# Antibody variants against a SAV_915 family protein

The target is a SAV_915 family protein from Actinomycetes: MAVPAHFPPVIYVPCVQSAATPNDATVRLRTTRDGRSALLVLSALDRLHTCVGPDEPWLVMPTERLMTVRESVSIDLVLLDVVVPQNEWAAPS

The starting antibody Fv, with its heavy (H:) and light (L:) chains each numbered sequentially: VH: QVQLQQSGPRLVRPSQTLSLTCAISGDSISKGYIAWSWIRQSPSRGLEWLGRTAVMSIFLNDYAVSVKSRITVNPDTSRNQFTLQLNSVTPEDTALYYCAREPVYDDGQEIPFDYWGQGTLVTVSS VL: QSALTQPASVSGSPGQSITISCTGTSSNNIENYIVSWYQQHPDKAPKVLLYEVSKRPSGVSSRFSGSKSGNTASLTISGLQAEDQADYHCSSLLSKGYIVFGGGTKLTVL

Here is the predicted structure of the unmutated complex.
Amino acid sequence: MAVPAHFPPVIYVPCVQSAATPNDATVRLRTTRDGRSALLVLSALDRLHTCVGPDEPWLVMPTERLMTVRESVSIDLVLLDVVVPQNEWAAPS
Amino acid sequence: QVQLQQSGPRLVRPSQTLSLTCAISGDSISKGYIAWSWIRQSPSRGLEWLGRTAVMSIFLNDYAVSVKSRITVNPDTSRNQFTLQLNSVTPEDTALYYCAREPVYDDGQEIPFDYWGQGTLVTVSS
Amino acid sequence: QSALTQPASVSGSPGQSITISCTGTSSNNIENYIVSWYQQHPDKAPKVLLYEVSKRPSGVSSRFSGSKSGNTASLTISGLQAEDQADYHCSSLLSKGYIVFGGGTKLTVL
């Protein structure tokens, strides 16, 4: 399995809450209407704010690290730059 | 309006590589959350999903277990097409091969294999 | 053989209702997964009839309906017509992105 050529080399990954280190971060998974576990990743910080809101915790990783993350987290699908409705955005904290 | 047009040789010798091309019109391989798949139909009358390629999405698995060691599906975004390469073929790979569009995310309108190519009967024989 | 089990053939008379079953195997259980159905006339590519168990794409007749109970999905064709004579295939999108098909069912309209 390989990363598509159109994916950016570095991605922004939404997290459940801010963490002091990458090893302590929990990625935010979402469920598709057909029940699949999806990770919605973003190509840039301004895209992250537009797509999942200005208050969403996040981290940055090389796109290649997704292969490792998928081994430790049950992810069926990764989608790039999907816009989430504002009523589903993380609240300010 | 989406049309998938297949091309490629119809006779392949054992141990060689089967190569097919699917050209897309009325849609773009490089946009949207669409995967593009190859499916074959063998003489035992079963449809068999072989594999997919996607540009805006990453799946946990792109290839069926039965062909995983021999298959590659690649996009060609400049030509708006995608290819199947199946290595080391045997007569058991003789089948009618289809390409098909596999929508992945469309806000509840993910109709799997909503458009198909015309089919290519490939014979693997000495 | 096939990853999902379908009857090899079914038959019915015009105006009748018929049901085609699609059952998962021990290695391909479909209870928690979506199911799609495809119609295939001779020498034609398959055409999607139903997706997500029971949803009809635009242009598909309401005579086609679907359901799933446990490890078995069903396609029901009501008001059977001569043009319904075709092969019917079920499919499921399983865990980890795998797609499987049933062996197909030949429907004969008597």

All structures and outcomes here are computed predictions, and real binding may differ.

Design 1. The replacement H:S57W, in CDR-H2, leaves predicted binding about the same. H:Ser57 only grazes the target's Pro4, Phe7, Leu77, Val78 and Leu79, whereas the much larger tryptophan rests against Leu79. Elsewhere, L:Lys96 gains a contact with target Arg36, and H:Phe59 loses its contact with target Leu77. The gains and the loss may simply cancel. The starting antibody remains the parent sequence, the one on which the next design is built.

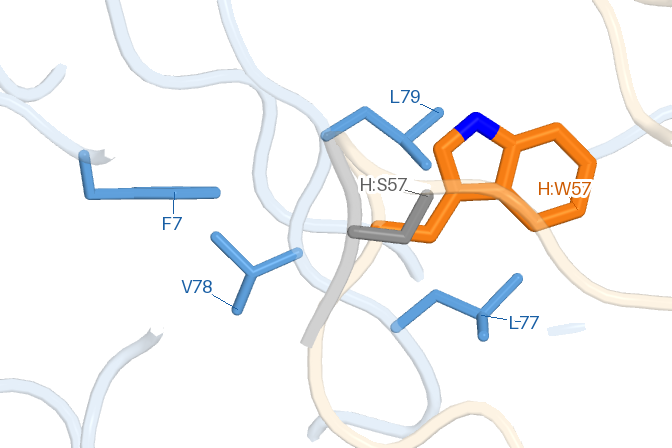
H:S57W, with the old side chain in gray, the new one in orange, and target Phe7, Leu77, Val78 and Leu79 in blue. Here and below, any dashes link polar atoms that lie close in one sampled model; the text counts only contacts that most of the models share.

Design 2. With H:Y33N in CDR-H1 and H:E110D in CDR-H3, predicted binding is stronger. H:Tyr33 hydrogen bonds to the target backbone at Leu80 and Asp81 and leans on Val82, while the asparagine has no lasting contact in this model. Position H:110 goes the other way: the glutamate has no steady partner, but the shorter aspartate forms a salt bridge with target Arg33. That charge pair could outweigh the lost tyrosine contacts, although neither replacement is tested alone. Both enter the parent sequence.

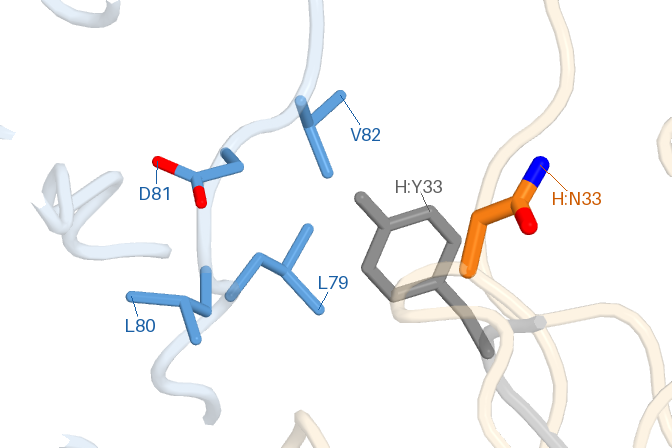
H:Y33N beside target Leu79, Leu80, Asp81 and Val82.

Design 3. Pairing H:F59N in CDR-H2 with H:D107L in CDR-H3 weakens predicted binding. H:Phe59 lies against target Leu77, and the asparagine trades this hydrophobic contact for a hydrogen bond to the backbone of target Asp76. H:Leu107 settles on target Pro85, which the aspartate hardly reaches. Around them, H:Asp62 gains a salt bridge to target Arg36 and L:Gly97 a backbone hydrogen bond to target Asp34, while H:Thr77, H:Val104 and L:Ile34 lose their packing. The new polar bonds may not repay that loss, since polar groups must shed water to form them. Neither replacement is kept.

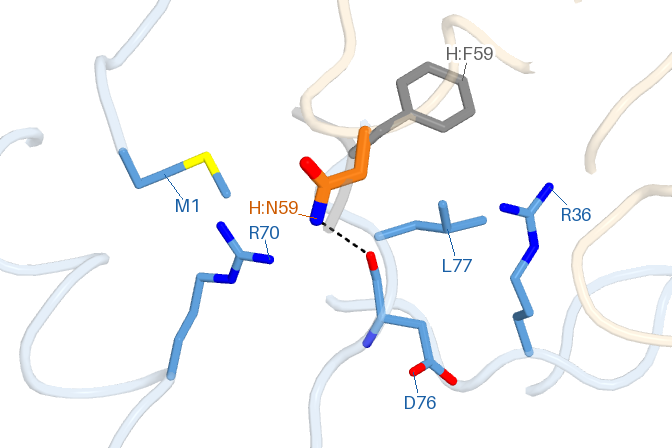
H:F59N with target residues including Arg70, Asp76 and Leu77.

Design 4. H:G32V, in CDR-H1, gives weaker predicted binding. The glycine sits at the fringe of target Leu79 and Leu80. Valine reaches target Val82, and H:Asp107 also picks up a contact with target Pro85, so the contacts alone do not explain the result. One possibility is that the loop needs a backbone shape that is easy for glycine and awkward for a branched side chain. The parent sequence keeps its glycine.

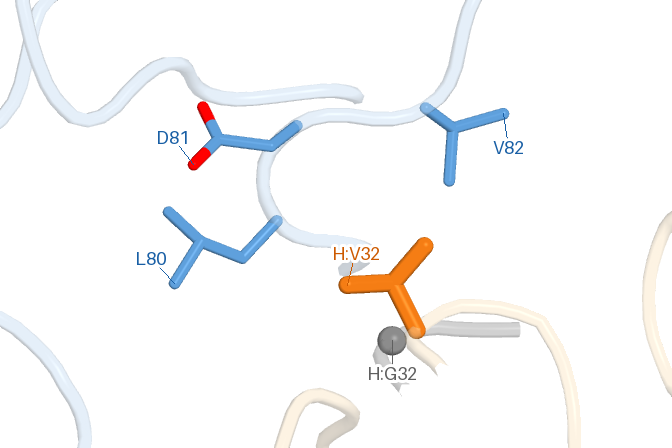
H:G32V near target Leu80, Asp81 and Val82.

Design 5. When L:E52Y is made in CDR-L2, predicted binding is weaker. L:Glu52 only brushes target Arg33, while the tyrosine lies against both Arg33 and its neighbor Asp34. The ring adds contact but removes a negative charge near a positive side chain. Opposite charges attract without touching, so the glutamate may contribute more than its slight contact suggests. It stays in the parent sequence.

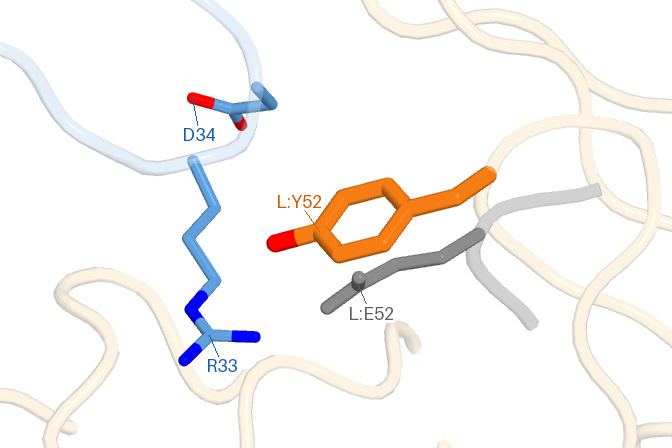
L:E52Y with target Arg33 and Asp34.

Design 6. At the same position, L:E52Q also makes predicted binding weaker than that of the parent sequence. Glutamine rests on target Arg33, where glutamate makes only glancing contact. These two side chains are nearly the same size and shape, so the comparison points to the missing charge more directly than tyrosine does. The replacement is dropped.

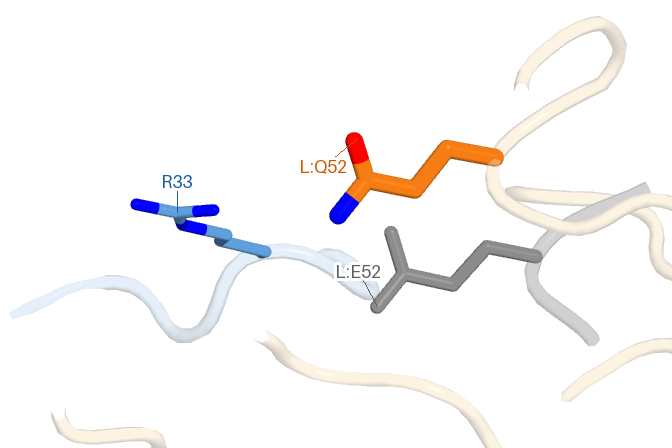
L:E52Q next to target Arg33.

Design 7. Two CDR-H2 replacements, H:S57F and H:L60N, together make predicted binding far weaker. In the parent sequence, H:Ser57 skims the target's hydrophobic patch, while H:Leu60 rests on target Asp76 and shares a backbone hydrogen bond with it. The variant cannot be placed reliably on the target, so there are no new contacts to interpret. The tolerance of tryptophan at H:57 in design 1 casts some suspicion on losing the leucine, but that was a different parent sequence, and the two effects cannot be separated. Both replacements are discarded.

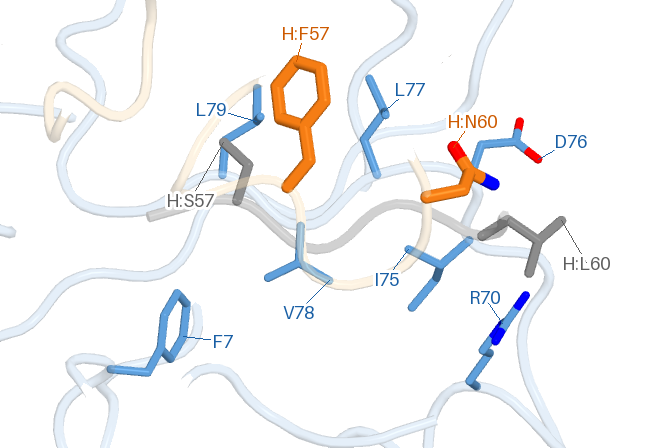
H:S57F and H:L60N with target Phe7, Arg70 and the stretch from Ile75 to Leu79.

Design 8. This design combines H:S57T in CDR-H2 with H:Y105Q in CDR-H3, and predicted binding is stronger. Threonine keeps the serine's hydroxyl and adds a methyl group, turning a marginal contact with target Leu79 into proper packing. Meanwhile, H:Tyr105 gives up its place against target Leu79 and Val82, and the glutamine meets target Thr32 instead. A small nonpolar addition suits a leucine neighbor, but this design alone cannot show which replacement helps. Both are carried forward.

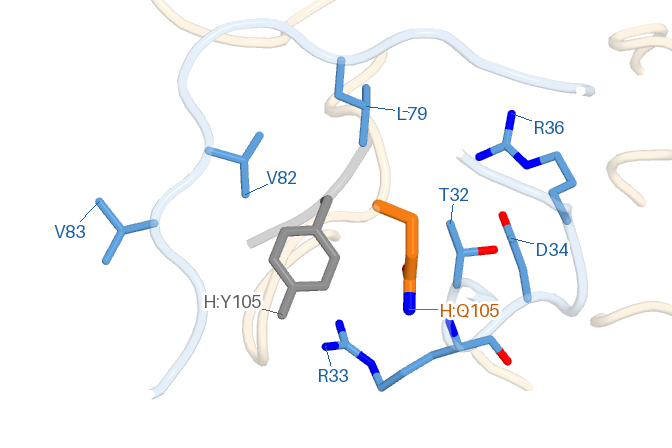
H:Y105Q among target residues including Thr32, Leu79 and Val82.

Design 9. With H:F59L in CDR-H2 and L:I34V in CDR-L1, predicted binding is much weaker. Each new residue keeps the old one's partner: H:Leu59 still contacts target Leu77, and L:Val34 still contacts target Asp34. The visible loss is a hydrogen bond from H:Asn33 to the backbone of target Leu80, present in the model of the current parent sequence. Both side chains shrink and may fit less snugly, but the contacts do not readily account for so large a drop. The parent sequence is unchanged.

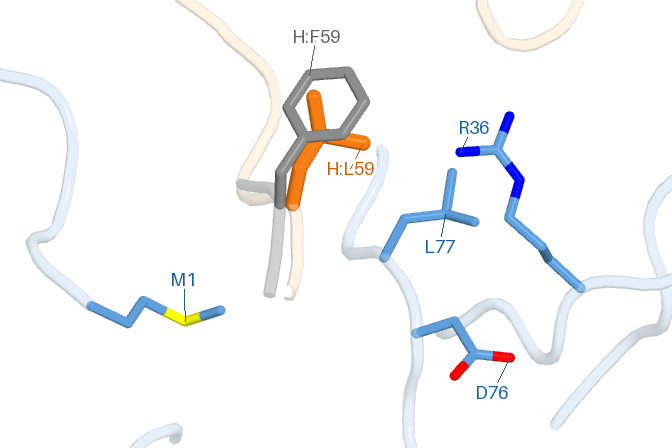
H:F59L with target Met1, Arg36, Asp76 and Leu77.

Design 10. Trimming a CDR-H2 side chain with H:T57A weakens predicted binding. Threonine sits against target Leu79, whereas alanine, like the earlier serine, scarcely reaches Pro4, Phe7, Val78 or Leu79. H:Asn33 also loses its contact with target Leu79 and its hydrogen bond to Leu80, and H:Arg52 comes close to the similarly charged target Arg36. This single replacement supports a contribution from the threonine itself, perhaps through both packing and its preference for an extended backbone. H:Thr57 stays.

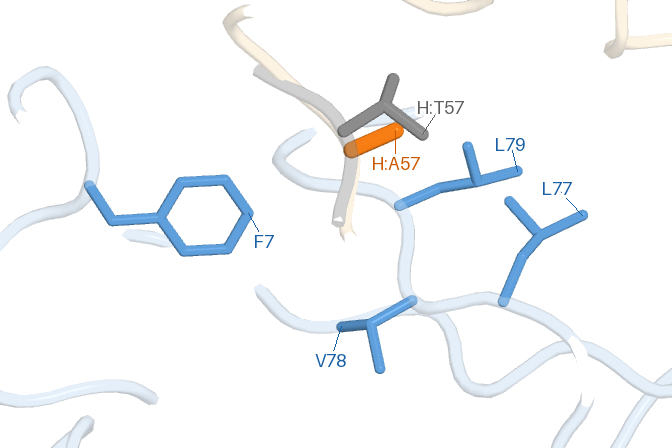
H:T57A facing target Phe7, Leu77, Val78 and Leu79.

Design 11. One residue along, H:I58Y makes predicted binding far weaker. H:Ile58 nestles among target Pro4, Phe7 and Val78, and its backbone hydrogen bonds to that of Val78. With tyrosine, the prediction yields no trustworthy arrangement of the complex. A plausible reading is that the long ring and its polar tip do not fit this hydrophobic site, which could also disrupt the backbone pairing. The replacement is not kept.

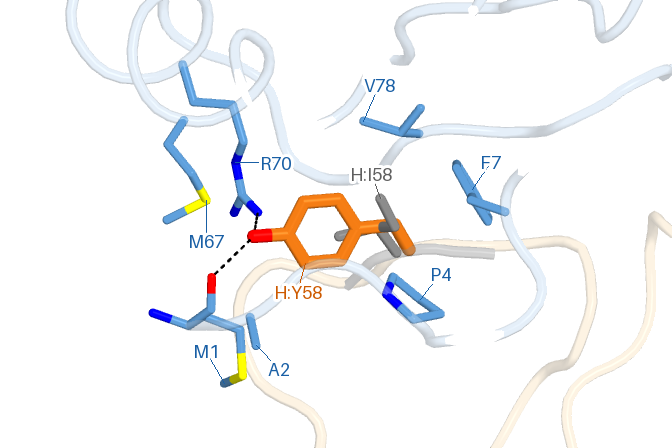
H:I58Y with target residues including Pro4, Phe7 and Val78.

Design 12. Back in CDR-L2, L:E52H leads to weaker predicted binding. In the current parent sequence, L:Glu52 forms a salt bridge with target Arg33. Histidine lies against target Arg33 and Asp34, but it is mostly uncharged at neutral pH and cannot replace that pairing. As with tyrosine and glutamine, extra contact seems a poor exchange for negative charge. The glutamate is retained.

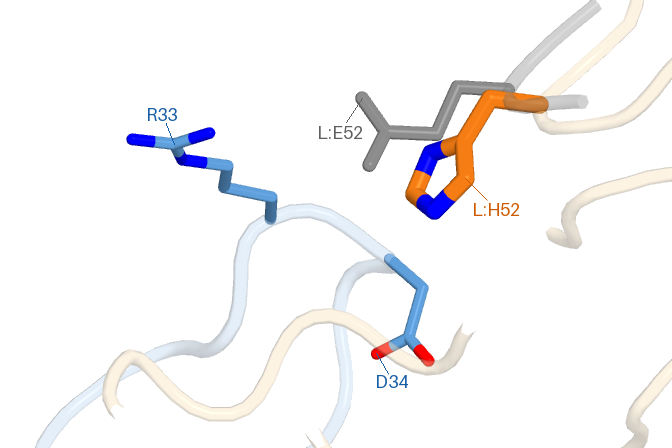
L:E52H beside target Arg33 and Asp34.

Design 13. H:I58L, in CDR-H2, strengthens predicted binding. Leucine keeps the isoleucine's contacts with target Pro4, Phe7 and Val78, including the backbone hydrogen bond, but the antibody shifts on the target. H:Met56 now reaches target His6, and H:Phe59 reaches target Met67. In exchange, H:Asn33 lets go of target Leu79 and Leu80, H:Thr77 loses a hydrogen bond to target His6, and H:Arg52 approaches target Arg36. Moving the side chain's branch outward, at the same volume, may let the loop seat well enough to cover those costs. H:Leu58 joins the parent sequence.

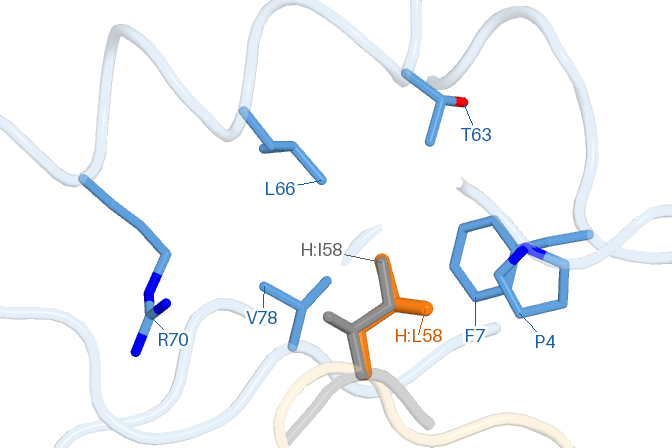
H:I58L among target residues including Pro4, Phe7, Leu66 and Val78.

Design 14. H:Q105Y returns tyrosine to this CDR-H3 position, and predicted binding is stronger. The glutamine by now rests on target Val82. Tyrosine keeps that contact, extends across target Arg30, Thr32 and Leu40, and hydrogen bonds to Glu88, while H:Asn33 also gains a contact with target Val82. A broad ring with a hydroxyl seems well suited to this mixed polar and nonpolar surface. The result also hints that threonine drove the gain in design 8, though the antibody has shifted since then. The tyrosine is carried forward.

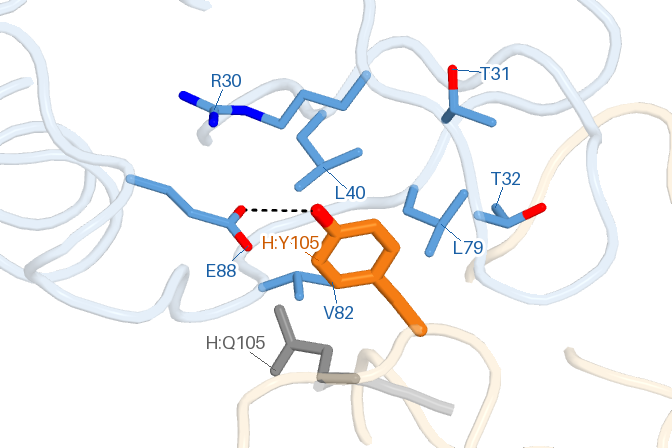
H:Q105Y, with the old binder laid onto the new pose, near target Arg30, Thr32, Leu40, Val82 and Glu88.

Design 15. After L:E52D in CDR-L2, predicted binding is essentially unchanged. In this parent sequence the glutamate has no stable target contact, while the aspartate forms a salt bridge with target Arg33. H:Tyr105 loses its hydrogen bond to target Glu88, which may offset the gain. Aspartate is the only replacement tried here that keeps the negative charge, and the only one that holds level. The parent sequence stays as it is.

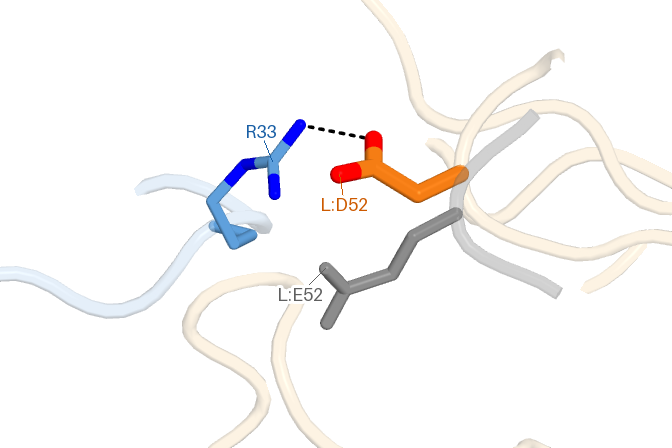
L:E52D alongside target Arg33.

The best variant overall is design 14, whose predicted binding is far stronger than that of the starting antibody and whose interface is modelled with confidence. It carries H:Y33N, H:S57T, H:I58L and H:E110D, with the light chain unchanged.

Its sequence is: VH: QVQLQQSGPRLVRPSQTLSLTCAISGDSISKGNIAWSWIRQSPSRGLEWLGRTAVMTLFLNDYAVSVKSRITVNPDTSRNQFTLQLNSVTPEDTALYYCAREPVYDDGQDIPFDYWGQGTLVTVSS VL: QSALTQPASVSGSPGQSITISCTGTSSNNIENYIVSWYQQHPDKAPKVLLYEVSKRPSGVSSRFSGSKSGNTASLTISGLQAEDQADYHCSSLLSKGYIVFGGGTKLTVL

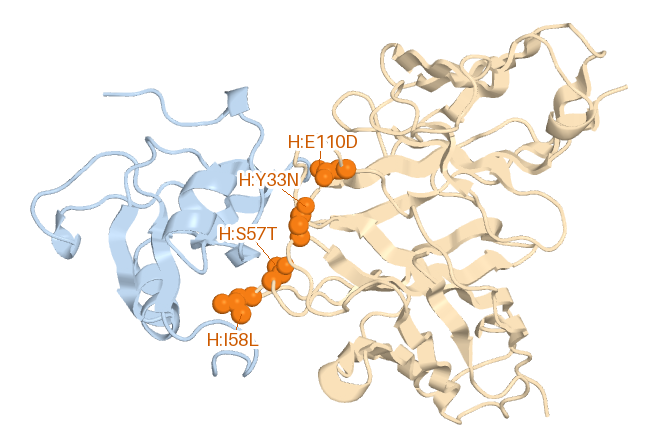
The whole final complex, with the target in pale blue, the binder in pale orange, and side chains that differ from the start as orange spheres.

Against this target, the predictions favor a largely hydrophobic CDR-H2 laid along target Leu77 to Leu80, held by backbone hydrogen bonds from H:Met56 and H:Leu58. Threonine at H:57 is enough to reach target Leu79. At H:58, a medium aliphatic side chain suits target Pro4, Phe7 and Val78, with leucine ahead of isoleucine. H:Phe59 and H:Leu60 appear worth keeping, although each is only ever replaced alongside another residue. In CDR-H3, H:Val104 covers target Leu79, and the final arrangement favors tyrosine at H:105.

The predictions also favor acidic residues near the target's Arg33 and Arg36. Individual pairings vary between models: in the final one, H:Asp106 rather than H:Asp110 bridges to Arg33, and H:Asp62 pairs with Arg36. Either glutamate or aspartate serves at L:52. The changes to avoid, going by these models, are removing that charge, putting tyrosine at H:58, cutting H:57 down to alanine and swapping H:Gly32 for valine, even where the replacement adds contact with the target.